# Side-chain replacements in a minibinder against PemK

A phenylalanine near the C-terminus of the growth inhibitor PemK sits among leucines and aromatic rings supplied by a helical, 90-residue minibinder. All structures and outcomes here are computed, with each effect derived by comparing predicted interfaces rather than by measurement.

Target sequence: MSDHRFGEVWTVQLGDRQEDRLIVSGDFYHTLYGDNVLTAHVAPADMARSLTAFVVDVGDGQAAMVDRISTVAVTRLKSKVGNLPEAQLSDVRSMIGTIFGLTG

Starting binder sequence: SEKELIKQFKKDFKETLKLLKEVNKMKNLKKSKYKKLFDDVLVDLFAVFFPYENEFENIPEEEKEKFLEKFIKLLKSQIKILKEIKKKVS

Backbone model:
């Protein structure tokens, strides 16, 4: 459990409950500011789409909301669920670009 | 001081975003070997932006300067990377 990377889905412990999160911070950030990771919230896909346009499917009827971000302490990362395929990672990067006002 | 570090952080973030936009518009970027590196910078800038905008005020006062110093260091590294990509792709 020593490695966590951009585009991985992890189960995180939040008090008495667990939920899945998509890691949206990169290796350079993890190296310099290693106590925390930046995570996008995950929800059932139809609920996520009703809440925001910045949605990426993460499997099993779930989607990540790329504009719904929380910092999580690394110690709360319990287990890796999986990695997003490159197509979905490309969508995440494109959405980050849109959030920053990149055109094209 | 915290006030001076906030000013420096905002300056460096603005410069990083300016360079990011300039490099993103370069037509040779998508086909270049530097596309992956550019995308890594984009992800790292995102990781700086959200904690500053959403969580900085909740950080204990005695830790705020260390927080800002780390993010300024990251931004200055990203500025260097973006300038190099711009030079190599142009």
């Amino acid at each position: 459990m020593s490695d966590h990377r951009f585009g991985e889905v992890w189960t995180v412990q939040l008090g008495d409950r667990q939920e899945d999160r998509l890691i949206v911070s990169g290796d350079f950030y993890h190296t310099l500011y290693g106590d925390n990771v930046l995570t996008a919230h995950v929800a059932p896909a139809d609920m996520a789409r009703s809440l925001t346009a910045f949605v990426v499917d993460v499997g099993d009827g779930q989607a990540a909301m790329v504009d719904r971000i929380s910092t999580v302490a690394v110690t709360r990362l319990k287990s890796k669920v999986g990695n997003l395929p490159e197509a979905q990672l490309s969508d995440v990067r494109s959405m980050i670009g849109t959030i920053f006002g990149l055109t094209g | 001081s915290e006030k001076e570090l906030i000013k420096q952080f905002k300056k460096d973030f603005k410069e990083t975003l300016k360079l990011l936009k300039e490099v993103n518009k370069m037509k040779n970027l998508k086909k270049s070997k530097y596309k992956k590196l550019f995308d890594d910078v984009l992800v790292d800038l995102f990781a700086v932006f959200f904690p500053y905008e959403n969580e900085f005020e909740n950080i204990p006062e005695e830790e705020k300067e260390k927080f800002l110093e780390k993010f300024i260091k990251l931004l200055k590294s990203q500025i260097k990377i973006l300038k190099e990509i711009k030079k190599k792709v142009s």

Each round applies replacements to the best binder so far, called the reference.

## The C-terminal loop and central surface

Round 1 combines Lys21→Glu and Ala47→Leu. Lys21, in binder helix 1, lies against target Leu102, while Ala47, in helix 2, meets target Ser25 and Tyr29. Against the reference, the variant loses on predicted affinity and is dropped. It cannot be placed reliably on the target, so its contacts are unknown. Leucine may crowd position 47, although the charge reversal could also contribute.

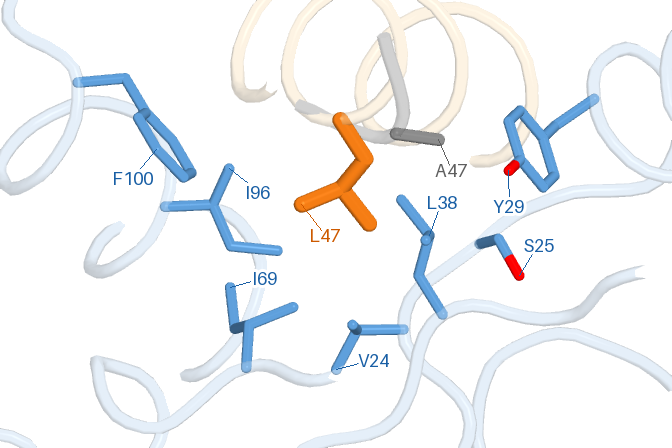
Ala47→Leu is shown with the old side chain in gray, the new one in orange and target residues, including Ser25, Tyr29 and Leu38, in blue. Only one of the repeated predictions is pictured each time, with dashes for its possible hydrogen bonds; the discussion ignores those that don't recur across predictions.

Round 2 pairs Phe50→Ala in helix 2 with Phe71→Asn in helix 3. The first ring contacts target Leu38 and Ile69, the second target Tyr29 and Tyr33. The pair is a predicted gain for binding and enters the reference. Ala50 keeps both partners, Asn71 hydrogen-bonds to target Tyr33, and binder Lys70 reaches target Leu32. Relief of crowding, a polar partner for the tyrosine, or both may be responsible.

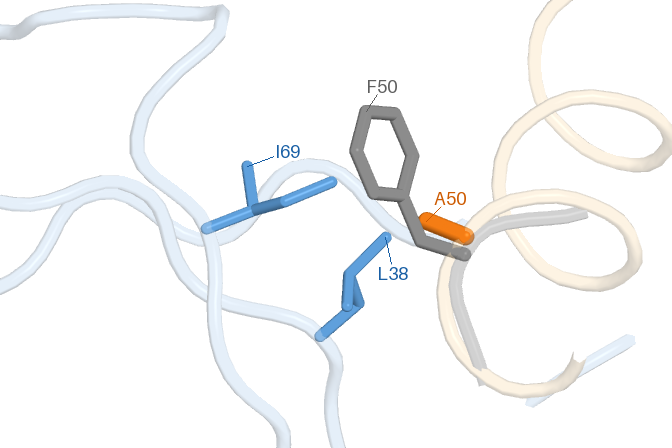
Phe50→Ala is shown beside target Leu38 and Ile69.

## The target's aromatic residues

Round 3 introduces Leu45→Phe, Ser77→Leu and Gln78→Leu. Leu45, in helix 2, touches target Phe100; in helix 3, Ser77 touches target Phe28 and Gln78 has no steady partner. With these replacements, the modelled complex seems far more tightly bound, and all three are carried forward.

Phe45 now rests on target Phe100, while both new leucines and binder Leu37 gather around target Phe28. Binder Asp44 gains a hydrogen bond to the backbone of target Gly26, and binder Leu42 trades target Phe100 for Leu102. Better burial of the two target rings is a plausible cause, though no single replacement can be credited.

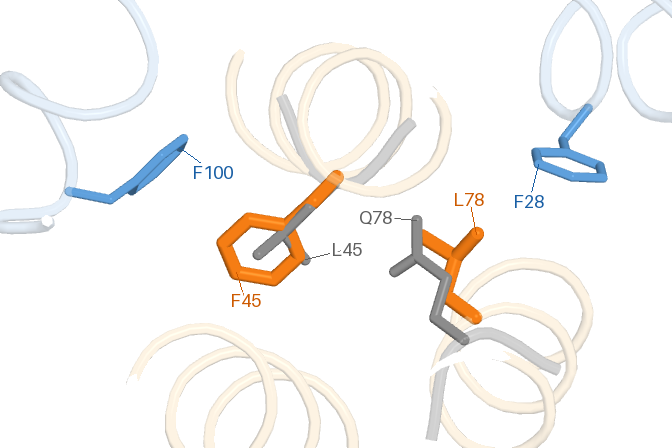
Leu45→Phe and Gln78→Leu are shown with target Phe100 and Phe28.

Round 4 makes one replacement, Pro51→Asn, where helix 2 meets target Leu38. The variant wins on predicted affinity and becomes the reference. Asn51 hydrogen-bonds to target Tyr29 and Tyr33. Nearby, binder Asn54 gains a bond to the backbone of target Ile69, while binder Glu55 loses one to that of target Thr71. The amide probably suits the tyrosine hydroxyls, and removing proline may also relax the helix.

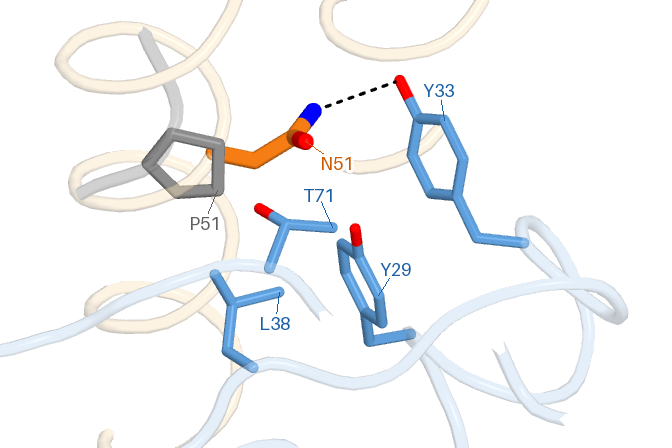
Pro51→Asn is shown among target Tyr29, Tyr33, Leu38 and Thr71.

## The target loops and adjoining helices

Round 5 combines Asn24→Gln, Ala47→Met and Phe67→Leu. Asn24 touches target Leu102 and bonds to the Thr103 backbone; Ala47 sits against target Ser25, Tyr29 and Leu38; Phe67 grazes target Tyr33. The set is a large predicted loss for binding, and no reliable bound arrangement emerges. As in round 1, this suggests little room at position 47, though neither round isolates it.

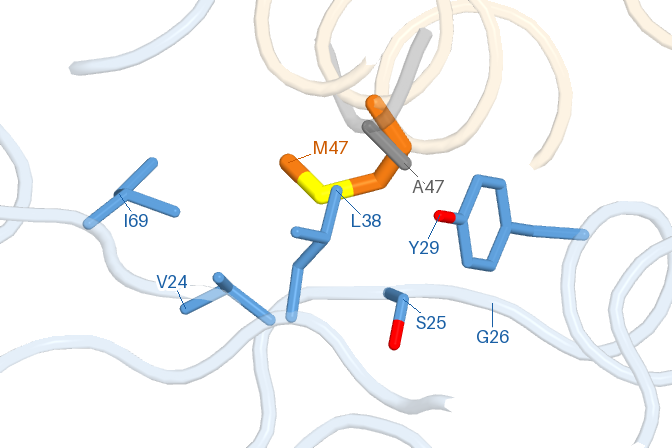
Ala47→Met is shown near target Ser25, Tyr29 and Leu38.

Round 6 pairs Lys21→Arg with Asp44→Gln. Lys21 now only brushes target residues 100 to 102, whereas Asp44 hydrogen-bonds to the backbone of target Gly26, Phe28 and Tyr29. With this pair, the modelled complex seems far more loosely bound. Arg21 bonds to the backbone of target Phe100, but Gln44 retains only the bond to target Tyr29. A carboxylate suits the free backbone NH groups at the start of a helix, so losing this cap on the target helix is the likelier cause.

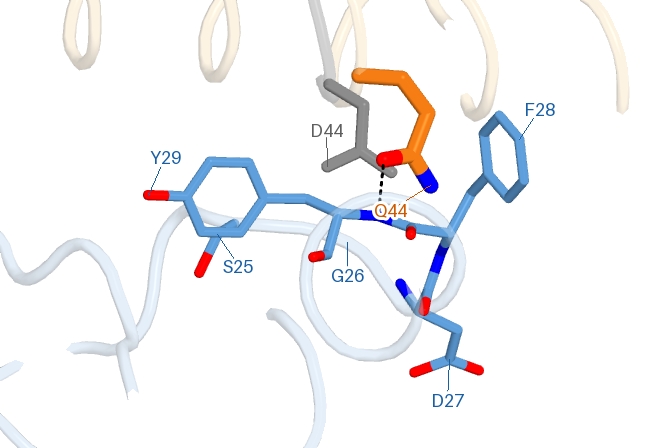
Asp44→Gln is shown against target Ser25 through Tyr29.

## The hydrophobic patches and strand edge

Round 7 introduces Phe45→Ala, Ala50→Phe and Leu78→Arg. Phe45 covers target Phe100, Ala50 meets target Leu38 and Ile69, and Leu78 touches target Phe28. Against the reference, the variant loses heavily on predicted affinity. Ala45 scarcely reaches its partner, while Phe50 and Arg78 keep theirs. Lost ring packing, renewed bulk at position 50 and a charge in a nonpolar cluster could each contribute.

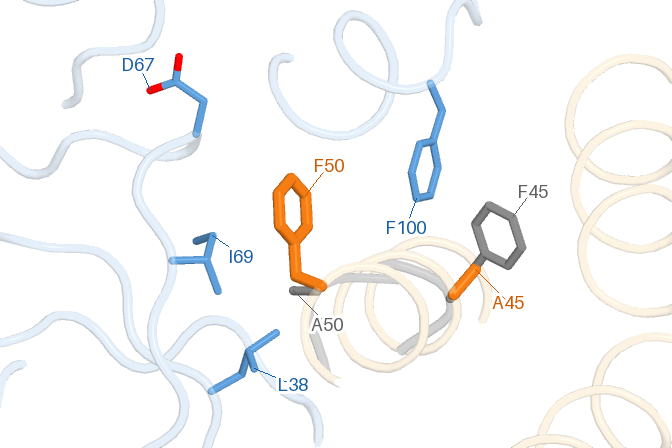
Ala50→Phe and Phe45→Ala are shown with target Leu38, Ile69 and Phe100.

Round 8 tests Glu55→Arg, replacing a helix 2 residue that touches and hydrogen-bonds to target Thr71. The replacement is predicted to be roughly binding-neutral, and Glu55 stays. Arg55 keeps the contact without the bond, suggesting that neither this bond nor the sign of the charge matters much here.

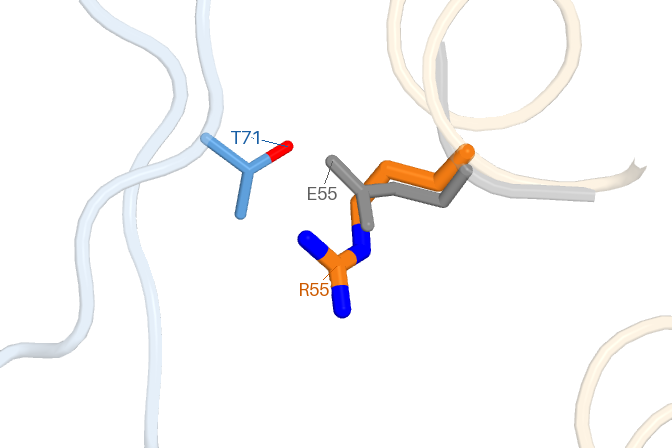
Glu55→Arg is shown beside target Thr71.

Round 9 pairs Leu37→Phe with Leu74→Phe. Both leucines contact target Phe28, and Leu74 also meets target Tyr29 and Leu32. With the two rings, the modelled complex seems much more loosely bound. Phe37 has no steady partner, Phe74 keeps its neighbours, and binder Asn51 loses its bond to target Tyr33. The larger, flat side chains may fit this cluster less well than leucine.

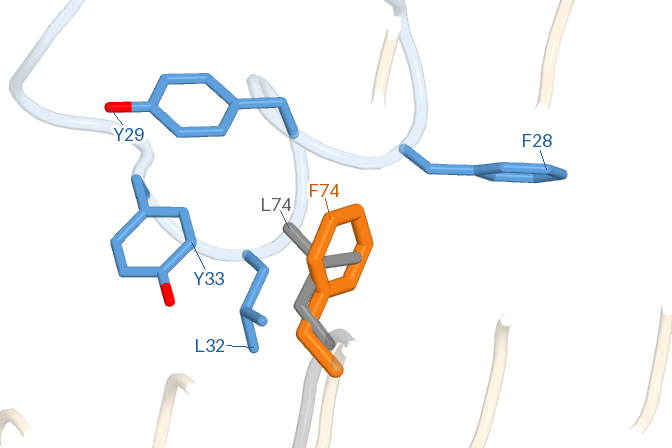
Leu74→Phe is shown with target Phe28, Tyr29, Leu32 and Tyr33.

Round 10 tests Phe49→Tyr, at a helix 2 ring lying against target Phe100. The variant about ties on predicted affinity, and Phe49 is retained. Tyr49 makes the same contact, so the added hydroxyl appears tolerated but unused.

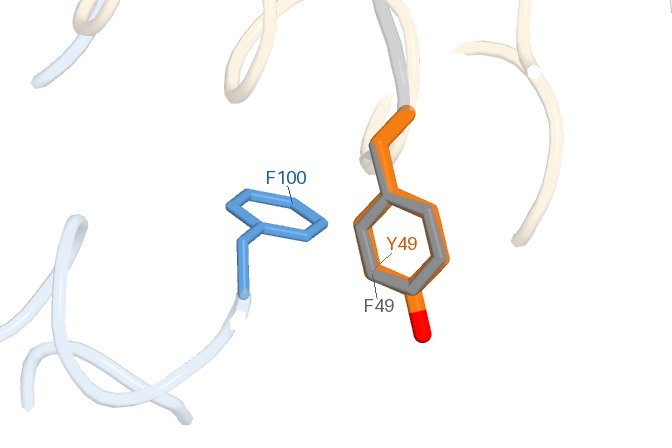
Phe49→Tyr is shown beside target Phe100.

## The contacts along binder helix 2

Round 11 combines Asp39→Glu and Asn54→Arg. Asp39 touches target Arg93, and Asn54 bonds to the backbone of target Ile69. The pair is a predicted loss for binding. Yet Glu39 forms a salt bridge with target Arg93, and Arg54 keeps the backbone bond. These contacts do not explain the result, although binder Asn51 does lose its bond to target Tyr33.

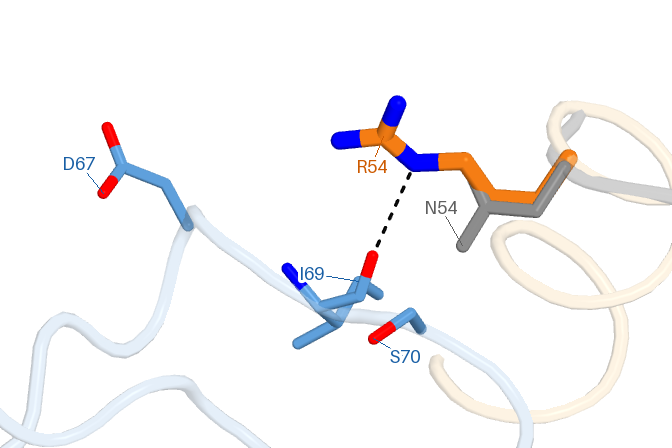
Asn54→Arg is shown near target Asp67, Ile69 and Ser70.

Round 12 introduces Asn24→Ser, Leu42→Ala and Asn51→Pro. Asn24 engages target Leu102 and Thr103, Leu42 contacts target Ile96 and Leu102, and Asn51 bonds to target Tyr29 and Tyr33. With these replacements, the modelled complex seems far more loosely bound, and its geometry is too uncertain to assign contacts. Proline presumably undoes the gain of round 4, but earlier designs dock with it, so the two shortened side chains probably add to the loss.

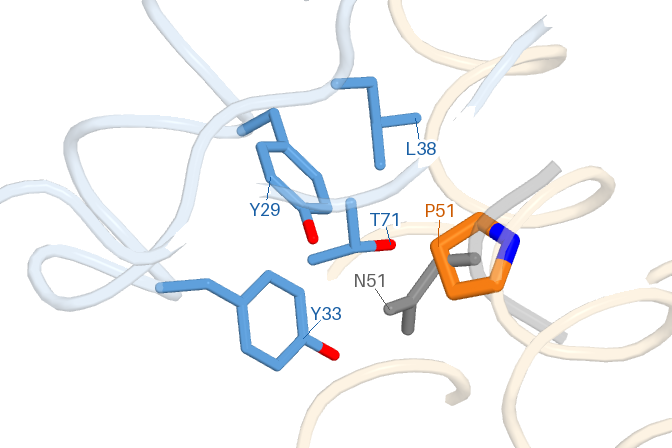
Asn51→Pro is shown among target Tyr29, Tyr33, Leu38 and Thr71.

Round 13 pairs Asp44→Met, at the cap on the target helix, with Phe45→Tyr, against target Phe100. The variant loses to the reference by a wide margin on predicted affinity. Met44 touches target Phe28 and Tyr29 without hydrogen bonds, while Tyr45 keeps the ring contact. The missing cap is the likelier cause, though a cost from the hydroxyl cannot be excluded.

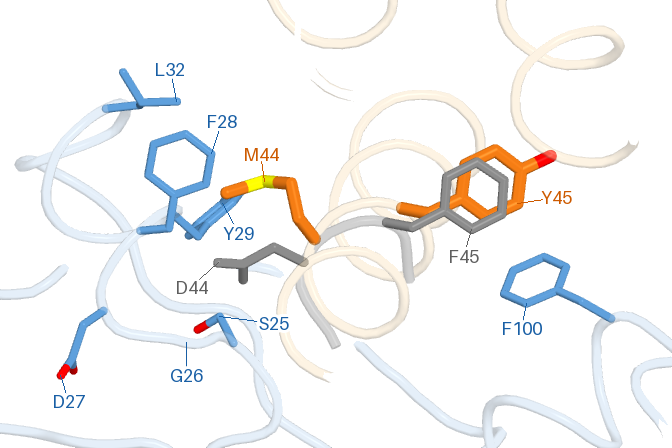
Asp44→Met and Phe45→Tyr are shown with target Gly26, Phe28, Tyr29 and Phe100.

Round 14 combines Leu37→Ile and Asp44→Ala. Both original residues touch target Phe28, and Asp44 also supplies its backbone bonds. The combination is a large predicted loss for binding. Both new side chains still reach the ring, but alanine cannot accept hydrogen bonds, which again implicates the cap.

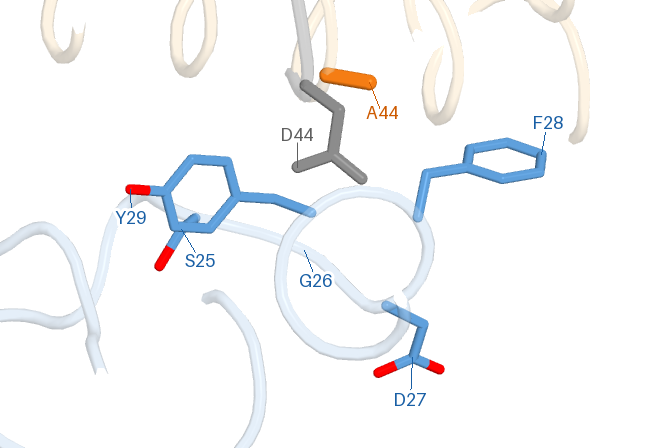
Asp44→Ala is shown against target Ser25 through Tyr29.

Round 15 makes Phe45→Met and Glu55→Pro, at residues contacting target Phe100 and Thr71, respectively. With both, the modelled complex seems much more loosely bound. Met45 keeps its partner, Pro55 has no steady contact, and binder Asn51 and Asn54 lose their bonds to target Tyr33 and Ile69. Proline may distort this end of helix 2, and methionine may cover the target ring less well.

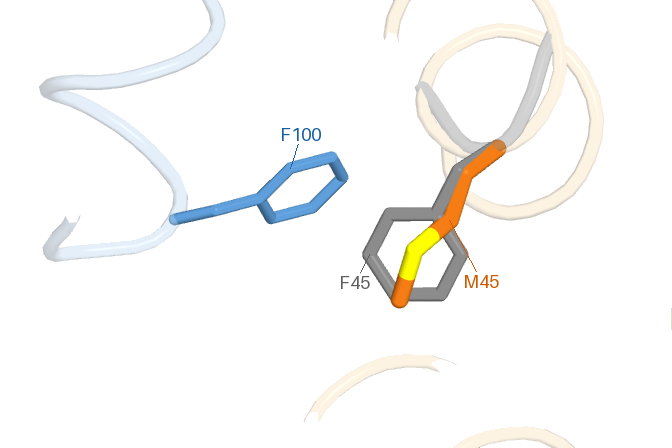
Phe45→Met is shown beside target Phe100.

## Binder helix 1 and the surroundings of target Phe28

Round 16 introduces Phe13→Met, Lys25→Gln and Asp44→Glu. Phe13 grazes target Phe100, Lys25 has no steady partner, and Asp44 caps the target helix. Against the reference, the variant loses on predicted affinity. Met13 makes no lasting contact, Gln25 bonds to target Thr103, and Glu44 bonds to the backbone of target Asp27, Phe28 and Tyr29. Binder Leu37, Val43 and Ala47 all lose some packing, suggesting that the longer carboxylate preserves the cap but shifts helix 2.

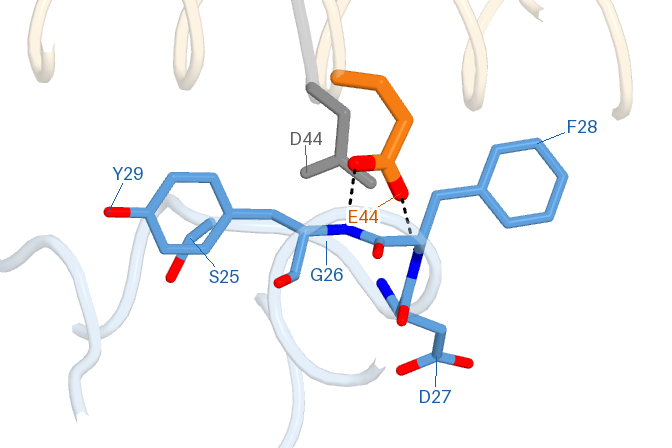
Asp44→Glu is shown against target Ser25 through Tyr29.

Round 17 pairs Lys21→Tyr with Lys70→Ser. Lys21 skims target residues 100 to 102, and Lys70, in helix 3, lies across target Leu32 and Tyr33. The pair is a large predicted loss for binding. Tyr21 contacts target Leu102 as binder Asn24 ceases to, and Ser70 reaches only target Tyr33. Either disturbed loop packing or the loss of the long aliphatic stem at position 70 could be responsible.

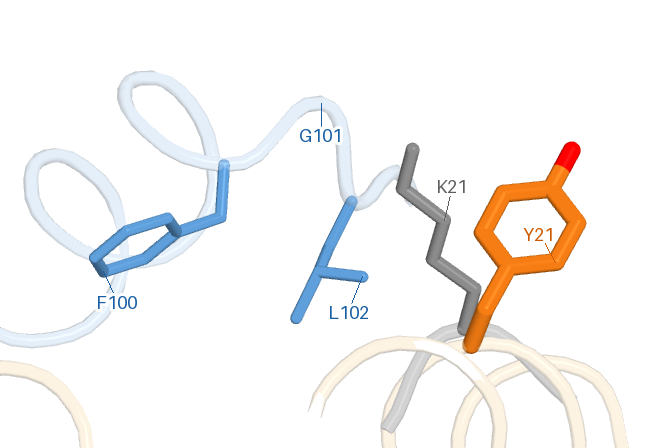
Lys21→Tyr is shown with target Phe100, Gly101 and Leu102.

Round 18 combines Lys21→Arg and Asp40→Asn. Both original residues make only glancing contact, Lys21 around target Gly101 and Asp40 with target Phe28. With this pair, the modelled complex seems about as tightly bound, and the reference stands. Arg21 bonds to the backbone of target Phe100 and touches Leu102 without evident benefit, while Asn40 stays peripheral. The apparent tolerance of arginine supports Asp44→Gln as the source of the loss in round 6.

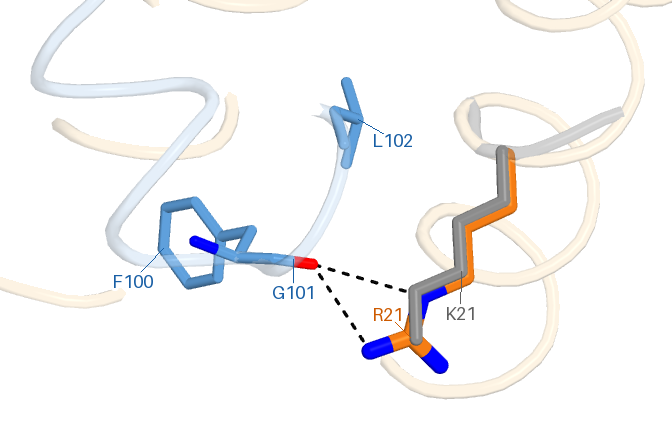
Lys21→Arg is shown with target Phe100, Gly101 and Leu102.

## The whole interface

The best design is that of round 4, predicted to bind far better than the start. It carries Leu45→Phe, Phe50→Ala, Pro51→Asn, Phe71→Asn, Ser77→Leu and Gln78→Leu.

Final binder sequence: SEKELIKQFKKDFKETLKLLKEVNKMKNLKKSKYKKLFDDVLVDFFAVFANYENEFENIPEEEKEKFLEKNIKLLKLLIKILKEIKKKVS

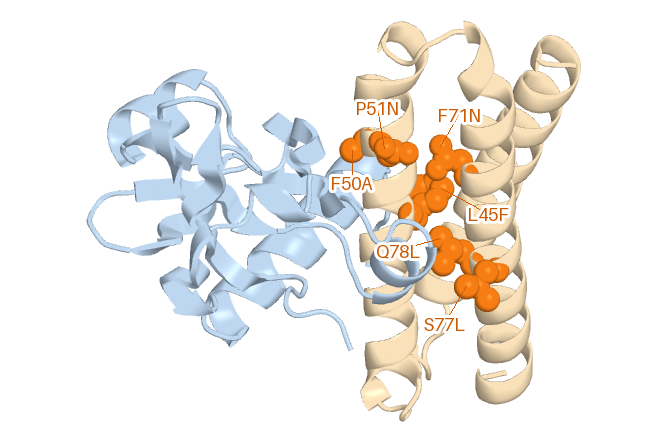
The final complex is shown with the target in pale blue, the binder in pale orange and side chains that differ from the start as orange spheres.

The predictions favor nonpolar cover for two target rings: binder Phe45, Phe46 and Phe49 around Phe100, and binder leucines 37, 74, 77 and 78 around Phe28. Tyrosine also serves at position 49. Between these clusters they favor alanine at binder positions 47 and 50, aspartate at 44 to cap the target helix, and asparagine at 51 and 71 to meet the target tyrosines. Among the gains, only that of Asn51 is isolated; most other preferences are inferred from grouped replacements.

The predictions weigh against bulk at binder positions 47 and 50, replacing Asp44 or Phe45, proline at 51 or 55, and rings or charge in the leucine cluster. An extra salt bridge or hydrogen bond at the rim brings no predicted gain in the combinations tried, so preserving the central fit takes priority.